# Editing a nanobody against a Streptomyces Rieske protein

The target is a Rieske (2Fe-2S) protein from Streptomyces.

Target sequence: MLCGAALVSAGAVGLTATACGEGGSQPAEAVGEPVQLGPAEEVPVGGAQLYRDEKVLVCRPEAGEYRAFSAVCPHAGCVLSGIRDDVAVCSCHGSTFEPATGEVLRGPAEEPLTPLELEIDAGDGVMVARPQA

Starting nanobody, numbered sequentially rather than by an antibody scheme: QVQLVESGGGLVQAGGSLRLSCAASGITFSIIRMGWYRQAPGKERELVAGINAGSGSTYYADSVKGRFTISRDNAKNTVYLQMNSLKPEDTAVYYCAAVRLDVEPTKYWGQGTQVTVSS

The two are predicted to dock like this:
């Protein structure tokens, strides 16, 4: 009942309104918990794969080498829209990124994609991404 | 008409060096990335090295880090790959690639240059 917040914030905020918060703001959309992706072998060699729902970009420079980055564009928080000719594209404002490093190729983004740790399960070959320590 | 022409390939003994060049012509627009790929017979084409055309930042596949160096001469529209401490595993056709940015990214490929490293 008293998730109060529902009430009018009369000058006082309502705190009530605020009081229904969980004691803090919603966490950023960064990948904070491990996220399961697909089989590592589906990532094209010499290319990259976008896991849009999981917000992860995976690059595979060589057959046995993988790199992972957050697919959240640092300009405005949009999720990358696709990979075109081996570069990652954010369609919100046209930023373009290098999948092998996460670096900006074309603005307006000014910061690189956040790197992630990638693990491949030895049993089933499925990738799991997580924040770097 | 965009053309990328690789040169500098050849036969070299293990431990030796080669320098590949890629001259780009017919480019009247912005290039956002240039790089080198390689393909050995029966294998998929792999990314070897690249350079961000704006910032000049470089990247390398793990198998070539410390041995290969990519560089670019903007005045000549040429990208280079210095390959040192060559190994038989480096034997492949090496391709230059450039990514153009118009409305959508477009990638252009060279015809390739053979590098053969004998033991």
């Amino acid at each position: 009942m008293l998730c109060g917040a529902a009430l009018v914030s009369a000058g006082a905020v309502g705190l009530t309104a605020t009081a229904c918060g969980e004691g803090g703001s919603q966490p950023a959309e960064a990948v904070g918990e491990p996220v399961q992706l697909g089989p590592a072998e589906e990532v094209p060699v010499g290319g990259a794969q976008l896991y849009r729902d999981e917000k992860v970009l995976v690059c595979r420079p060589e057959a046995g080498e993988y790199r992972a980055f957050s697919a959240v564009c640092p300009h405005a928080g949009c999720v990358l829209s696709g990979i075109r000719d081996d570069v990652a594209v954010c369609s919100c404002h046209g930023s373009t990124f290098e999948p092998a490093t996460g670096e900006v190729l074309r603005g307006p983004a000014e910061e690189p994609l956040t790197p992630l740790e990638l693990e491949i399960d030895a049993g089933d070959g499925v990738m799991v991404a997580r924040p770097q320590a | 008409q965009v053309q990328l022409v690789e040169s500098g390939g050849g036969l070299v003994q293990a431990g030796g060096s080669l320098r590949l060049s890629c001259a780009a012509s017919g480019i009247t627009f912005s290039i956002i990335r240039m790089g080198w790929y390689r393909q050995a017979p029966g294998k998929e084409r792999e990314l070897v090295a690249g350079i961000n055309a704006g910032s000049g930042s470089t990247y390398y596949a793990d198998s070539v880090k410390g041995r290969f160096t990519i560089s670019r001469d903007n005045a000549k529209n040429t990208v280079y790959l210095q390959m040192n401490s060559l190994k038989p595993e480096d034997t492949a056709v090496y391709y230059c690639a450039a990514v153009r940015l118009d409305v959508e990214p477009t990638k252009y490929w060279g015809q390739g240059t053979q590098v053969t490293v004998s033991s």

All structures and binding effects described here are computed predictions, and none has been measured.

## The CDR loops and the acidic patch

Candidate 1 carries p.Arg33Lys + p.Glu104Asp and is predicted to bind better than the starting design. In CDR1, Arg33 lies against target Glu98 and forms a salt bridge with it. Lys33 keeps that bridge, adds a hydrogen bond to the backbone of target Asp86, and rests against Asp86 and Leu105. In CDR3, the shorter Asp104 gives up the salt bridge to target Arg84, and framework Arg38 loses its bridge to target Glu62. The lysine's contacts may outweigh these losses, although a paired edit cannot prove it. This design becomes the reference, with both edits carried forward.

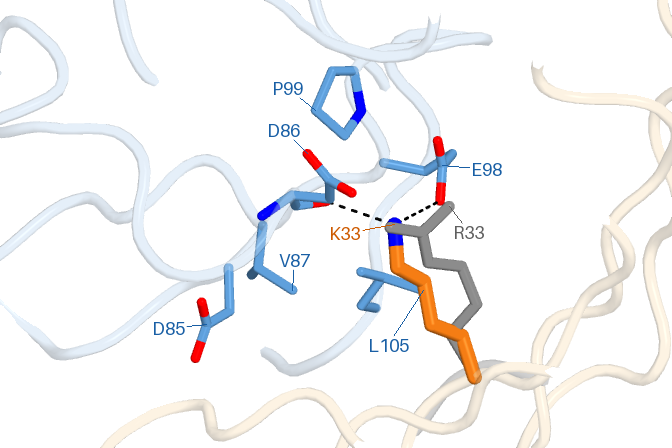
The p.Arg33Lys edit, with the old side chain gray, the new one orange, and target residues including Asp86, Glu98 and Leu105 blue. In every panel, a dashed line is a polar contact in that particular model; only those that persist from model to model count as bonds in the text.

Candidate 2, p.Lys33Arg + p.Lys107Leu, scores far below the reference and yields no reliable model of the complex. In the reference, CDR3 Lys107 forms a salt bridge with target Asp86 and a backbone hydrogen bond to Asp85. Leucine cannot pair with a carboxylate, so the edits plausibly disturb both lysines' hold on Asp86 at once.

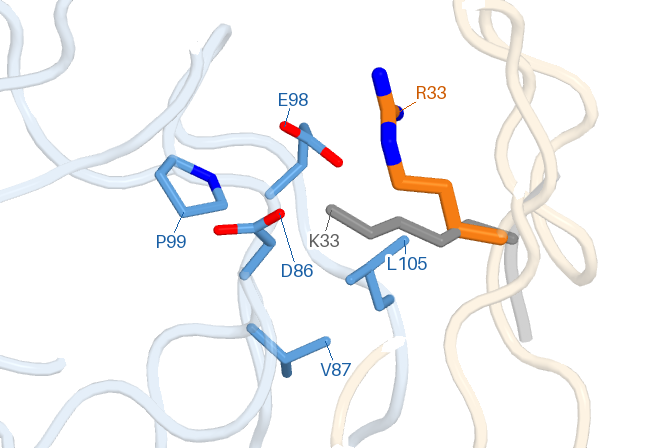
The p.Lys33Arg edit overlaid on the reference pose, near target Asp86, Glu98 and Leu105.

Candidate 3 makes p.Lys33Arg alone, and computed binding goes down. Arginine retains the bridge to target Glu98 but loses the contacts with Asp86 and Leu105. Binder Asp104 gains a bridge to target Arg84, which does not make up the difference. Since both side chains are positive, lysine's advantage seems to lie in fit: its compact ammonium group may suit this site better than a broad guanidinium.

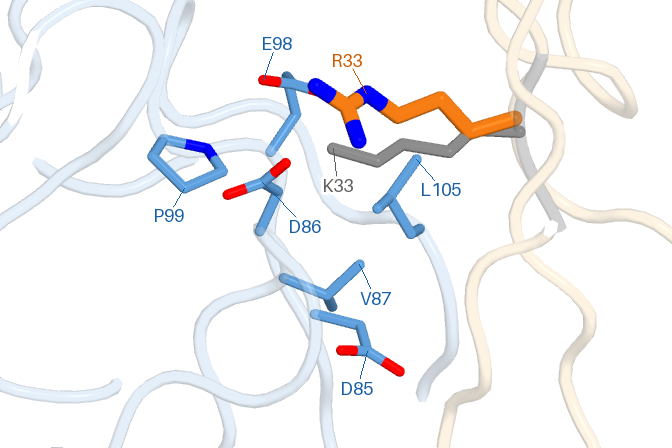
The p.Lys33Arg edit among target Asp85, Asp86, Glu98 and Leu105.

Candidate 4, p.Tyr59Ser + p.Lys107Pro, is expected to reduce affinity sharply. CDR2 Tyr59 normally hydrogen-bonds to target Glu98 and spreads its ring over Glu98, Ala100 and Thr101. Serine is too small to cover that surface, while proline at binder position 107 removes a charge and constrains the backbone. Either could be responsible, and the modelled complex is too uncertain to show new contacts.

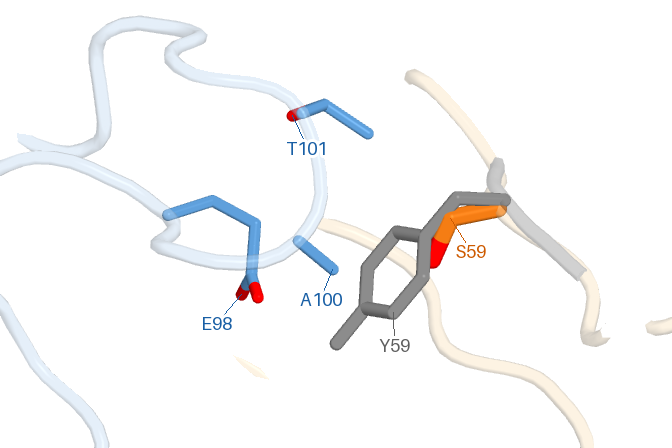
The p.Tyr59Ser edit placed on the reference pose, beside target Glu98, Ala100 and Thr101.

## CDR1 and its neighbouring loops

Candidate 5 introduces p.Phe29Ser and is superior by the score. Neither residue at this CDR1 position makes lasting contact with the target, so the contacts do not explain the gain. An effect on loop shape is only a guess. Ser29 is carried into the new reference.

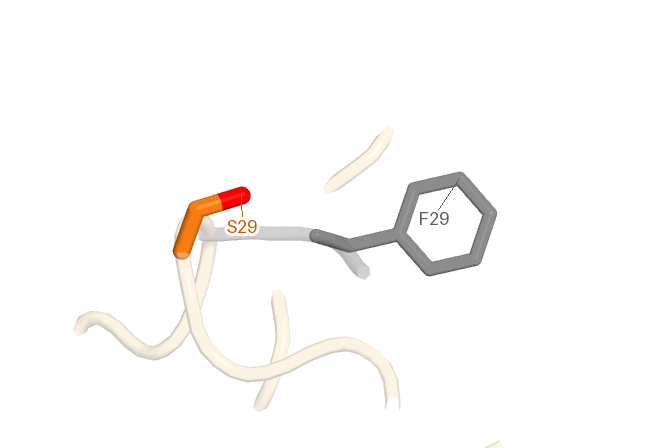
The p.Phe29Ser edit, with the old binder overlaid on the new pose and no target residue near enough to draw.

Candidate 6, p.Lys33Tyr + p.Pro105Leu, is predicted to bind far worse, with no dependable placement on the target. Tyrosine cannot reproduce the lysine's salt bridge to target Glu98. Leucine replaces a rigid CDR3 proline that sits against target Arg84, Val87 and Val89. The lost charge is a reasonable suspect, but the effects are not separated.

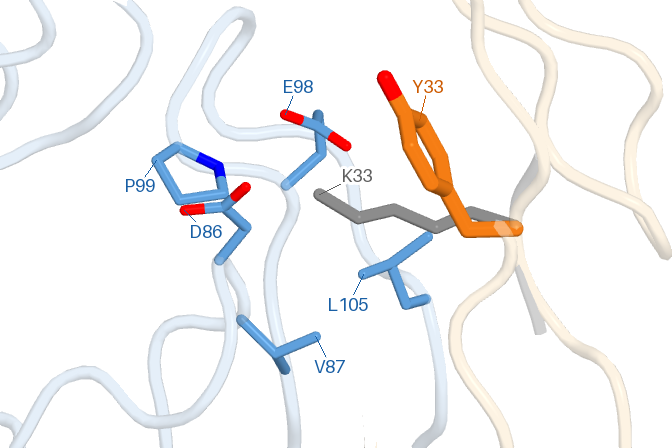
The p.Lys33Tyr edit overlaid on the reference pose, near target Asp86, Glu98 and Leu105.

Candidate 7 combines p.Lys33Tyr + p.Leu101Glu and scores far below the reference. CDR3 Leu101 ordinarily leans on target Arg106, so glutamate might look like a natural partner there. No trustworthy complex emerges to support that pairing, however. The two edits also make the binder more negative, which probably suits this acidic surface poorly.

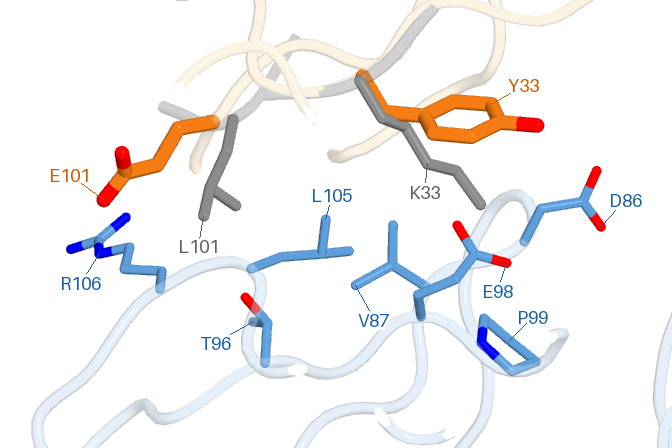
The p.Lys33Tyr + p.Leu101Glu edits on the reference pose, with target Asp86, Thr96, Glu98 and Arg106.

With candidate 8, p.Ser55Gly + p.Tyr59Lys, computed binding goes down steeply, and the binding arrangement is left uncertain. In CDR2, Ser55 has no persistent target contact, though glycine could loosen the loop. Lys59 could in principle pair with target Glu98, but it lacks the flat ring that covers Ala100 and Thr101. Adding positive charge near an acid is apparently not enough.

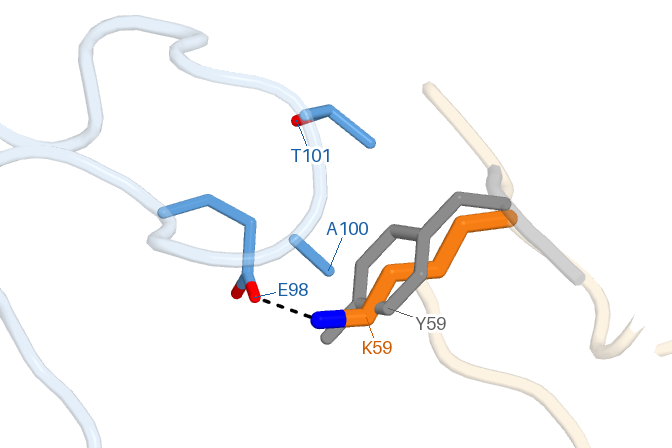
The p.Tyr59Lys edit beside target Glu98, Ala100 and Thr101.

## Around target Leu105, Arg106 and Asp86

Candidate 9, p.Leu101Phe, scores about level with the reference. Phenylalanine preserves the contact with target Arg106 and also reaches Thr96. The site seems to have room for a larger hydrophobic group without rewarding it, and the reference keeps Leu101.

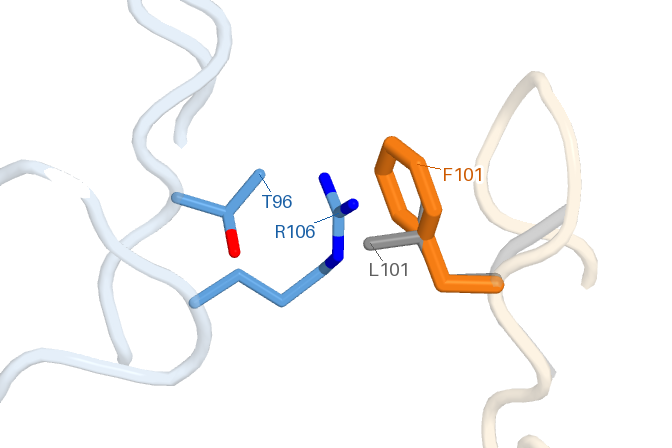
The p.Leu101Phe edit next to target Thr96 and Arg106.

Candidate 10, p.Lys33Ile, is far inferior by the score and has no credible bound model. Here the loss belongs to a single edit. Isoleucine could offer a hydrophobic surface to target Leu105, but its side chain can neither pair with Glu98 nor donate a hydrogen bond to the Asp86 backbone. That suggests the lysine's reach and charged tip matter.

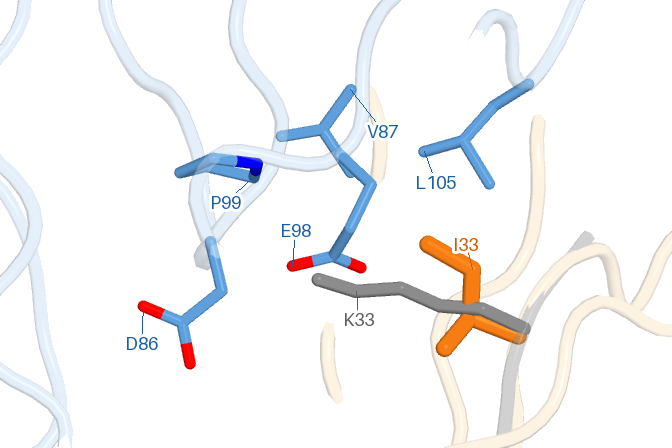
The p.Lys33Ile edit placed on the reference pose, near target Asp86, Glu98 and Leu105.

Candidate 11 applies p.Lys33Arg, now alongside Ser29, and is expected to reduce affinity. This time arginine keeps both the bridge to target Glu98 and the hydrogen bond to the Asp86 backbone, but it again misses Leu105. Binder Tyr37 also loses a hydrogen bond to target Asp86, and binder Lys107 no longer nestles against that residue. The missing Leu105 contact is shared with candidate 3, which again points to fit.

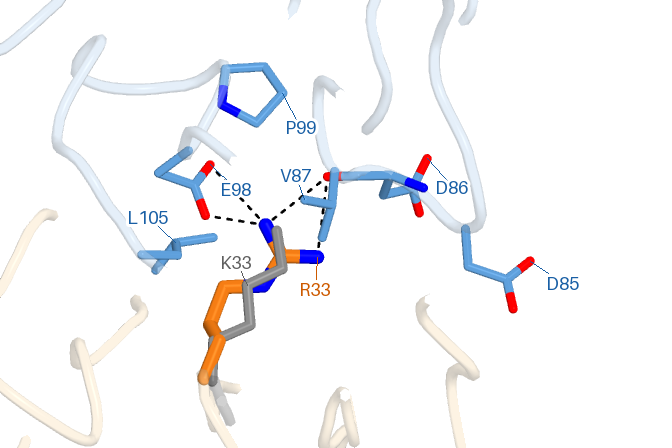
The p.Lys33Arg edit with target Asp86, Val87, Glu98 and Leu105.

Candidate 12, p.Asp102Glu + p.Lys107Asn, is predicted to bind far worse, and the nanobody moves on the target. Asn107 has no stable partner, whereas Lys107 engages target Asp85 and Asp86. CDR3 residue 102 goes from grazing target Arg106 to grazing Asp53 and Glu54, and framework Glu46 loses its hydrogen bond to the backbone of target Ala63. Removing the lysine anchor looks the likelier cause, though neither edit is tested alone.

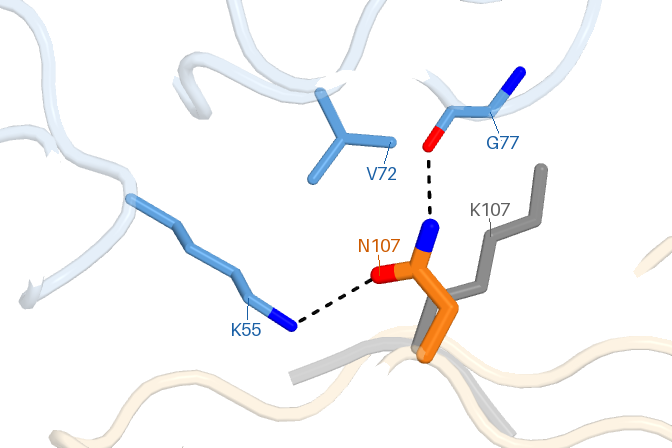
The p.Lys107Asn edit, with the old binder overlaid on the new pose, near target Lys55, Val72 and Gly77.

Candidate 13 carries p.Lys33Asn + p.Asn52Phe and scores far below the reference, without a convincing bound structure. Asn33 is neutral and shorter than lysine, so it cannot supply the salt bridge to target Glu98. In CDR2, Asn52 hydrogen-bonds to the backbone of target Val104 and touches Leu105. Phenylalanine adds bulk and cannot make that bond, so both edits may contribute.

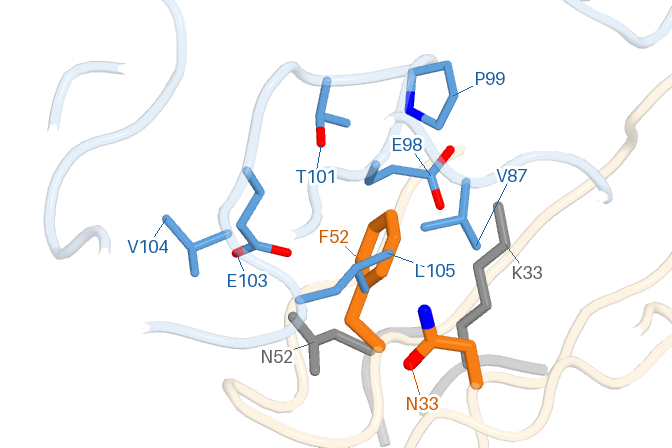
The p.Lys33Asn + p.Asn52Phe edits on the reference pose, with target Glu98, Val104 and Leu105.

## The target's Val87 strand and Glu103 loop

Candidate 14, p.Ile32Leu + p.Pro105Ile, leaves computed binding about the same. CDR1 residue 32 trades target Leu105 for Val87 and Arg106. Binder Ile105 keeps target Arg84 and Val87 but loses Val89, and binder Lys107 sits less snugly against target Asp86. This looks like a roughly even exchange of contacts, and neither edit is retained.

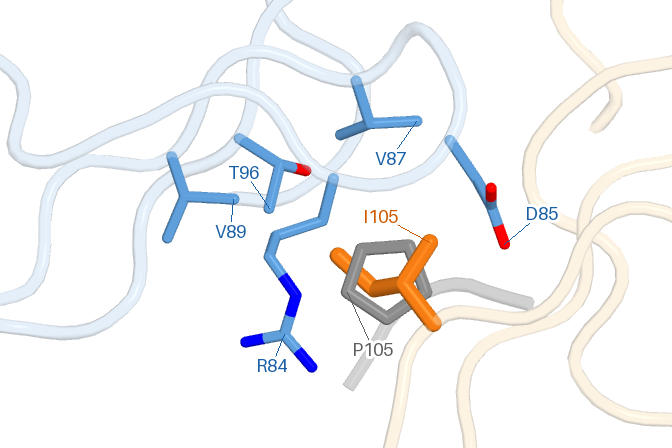
The p.Pro105Ile edit beside target Arg84, Val87 and Val89.

Candidate 15, p.Ser57Arg, is predicted to bind about as well as the reference. CDR2 Ser57 hydrogen-bonds to target Glu103, while arginine lies along that residue and forms a salt bridge. The cost of desolvating and ordering a long charged side chain may cancel the benefit. Ser57 stays.

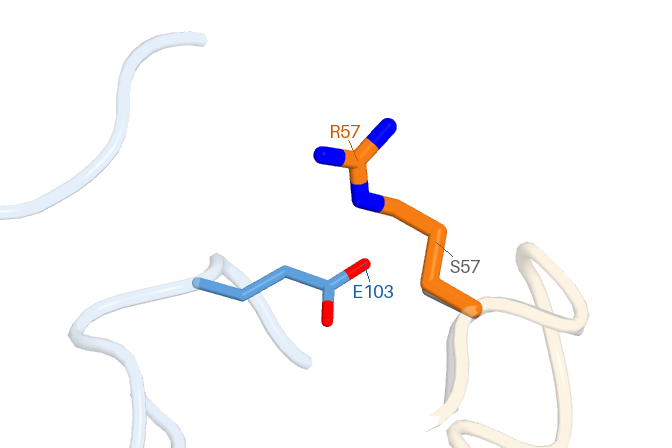
The p.Ser57Arg edit next to target Glu103.

Candidate 16, p.Ser57Tyr, is comparable to the reference by the score. The ring rests on target Thr101 and Glu103, but the serine's hydrogen bond disappears. Added surface contact seems to balance the lost bond, and the reference is unchanged.

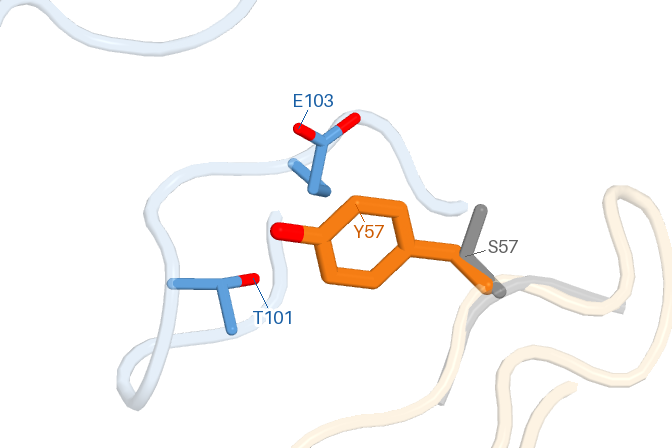
The p.Ser57Tyr edit beside target Thr101 and Glu103.

## The whole interface

The best design is candidate 5, which carries p.Phe29Ser + p.Arg33Lys + p.Glu104Asp. It is predicted to bind far better than the starting nanobody, and its interface is modelled with confidence.

Final sequence: QVQLVESGGGLVQAGGSLRLSCAASGITSSIIKMGWYRQAPGKERELVAGINAGSGSTYYADSVKGRFTISRDNAKNTVYLQMNSLKPEDTAVYYCAAVRLDVDPTKYWGQGTQVTVSS

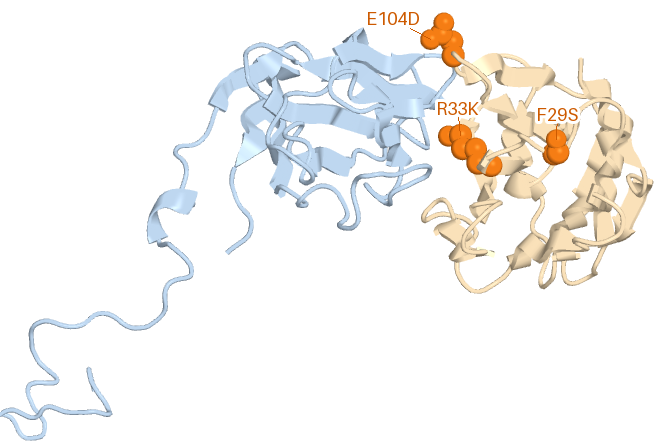
The final complex, with the target pale blue, the binder pale orange and the side chains changed from the start as orange spheres.

The predictions most clearly favor lysine at binder position 33, where it reaches target Asp86, Glu98 and Leu105 together. They also support keeping Lys107 against target Asp85 and Asp86, Tyr59 over target Glu98, Ala100 and Thr101, and Asn52 at the target Val104 backbone, although that evidence comes only from paired edits. Serine is favored over phenylalanine at binder position 29, for reasons the contacts do not reveal.

Hydrophobic side chains suit binder positions 32, 101 and 105, with some latitude in shape, and position 57 accepts serine, arginine or tyrosine. Binder Asp104 bridges to target Arg84 in the final model, but its own contribution is unknown. Framework contacts, including Leu47 with target Pro61 and Ser63 with target Glu62, complete the interface and remain untested.

The predictions argue against replacing either lysine with a neutral residue, treating arginine as interchangeable with Lys33, or removing the Tyr59 ring. Extra contacts at positions 57 and 101 bring no clear gain in expected affinity, so preserving the fit around target Asp86 and Glu98 comes first.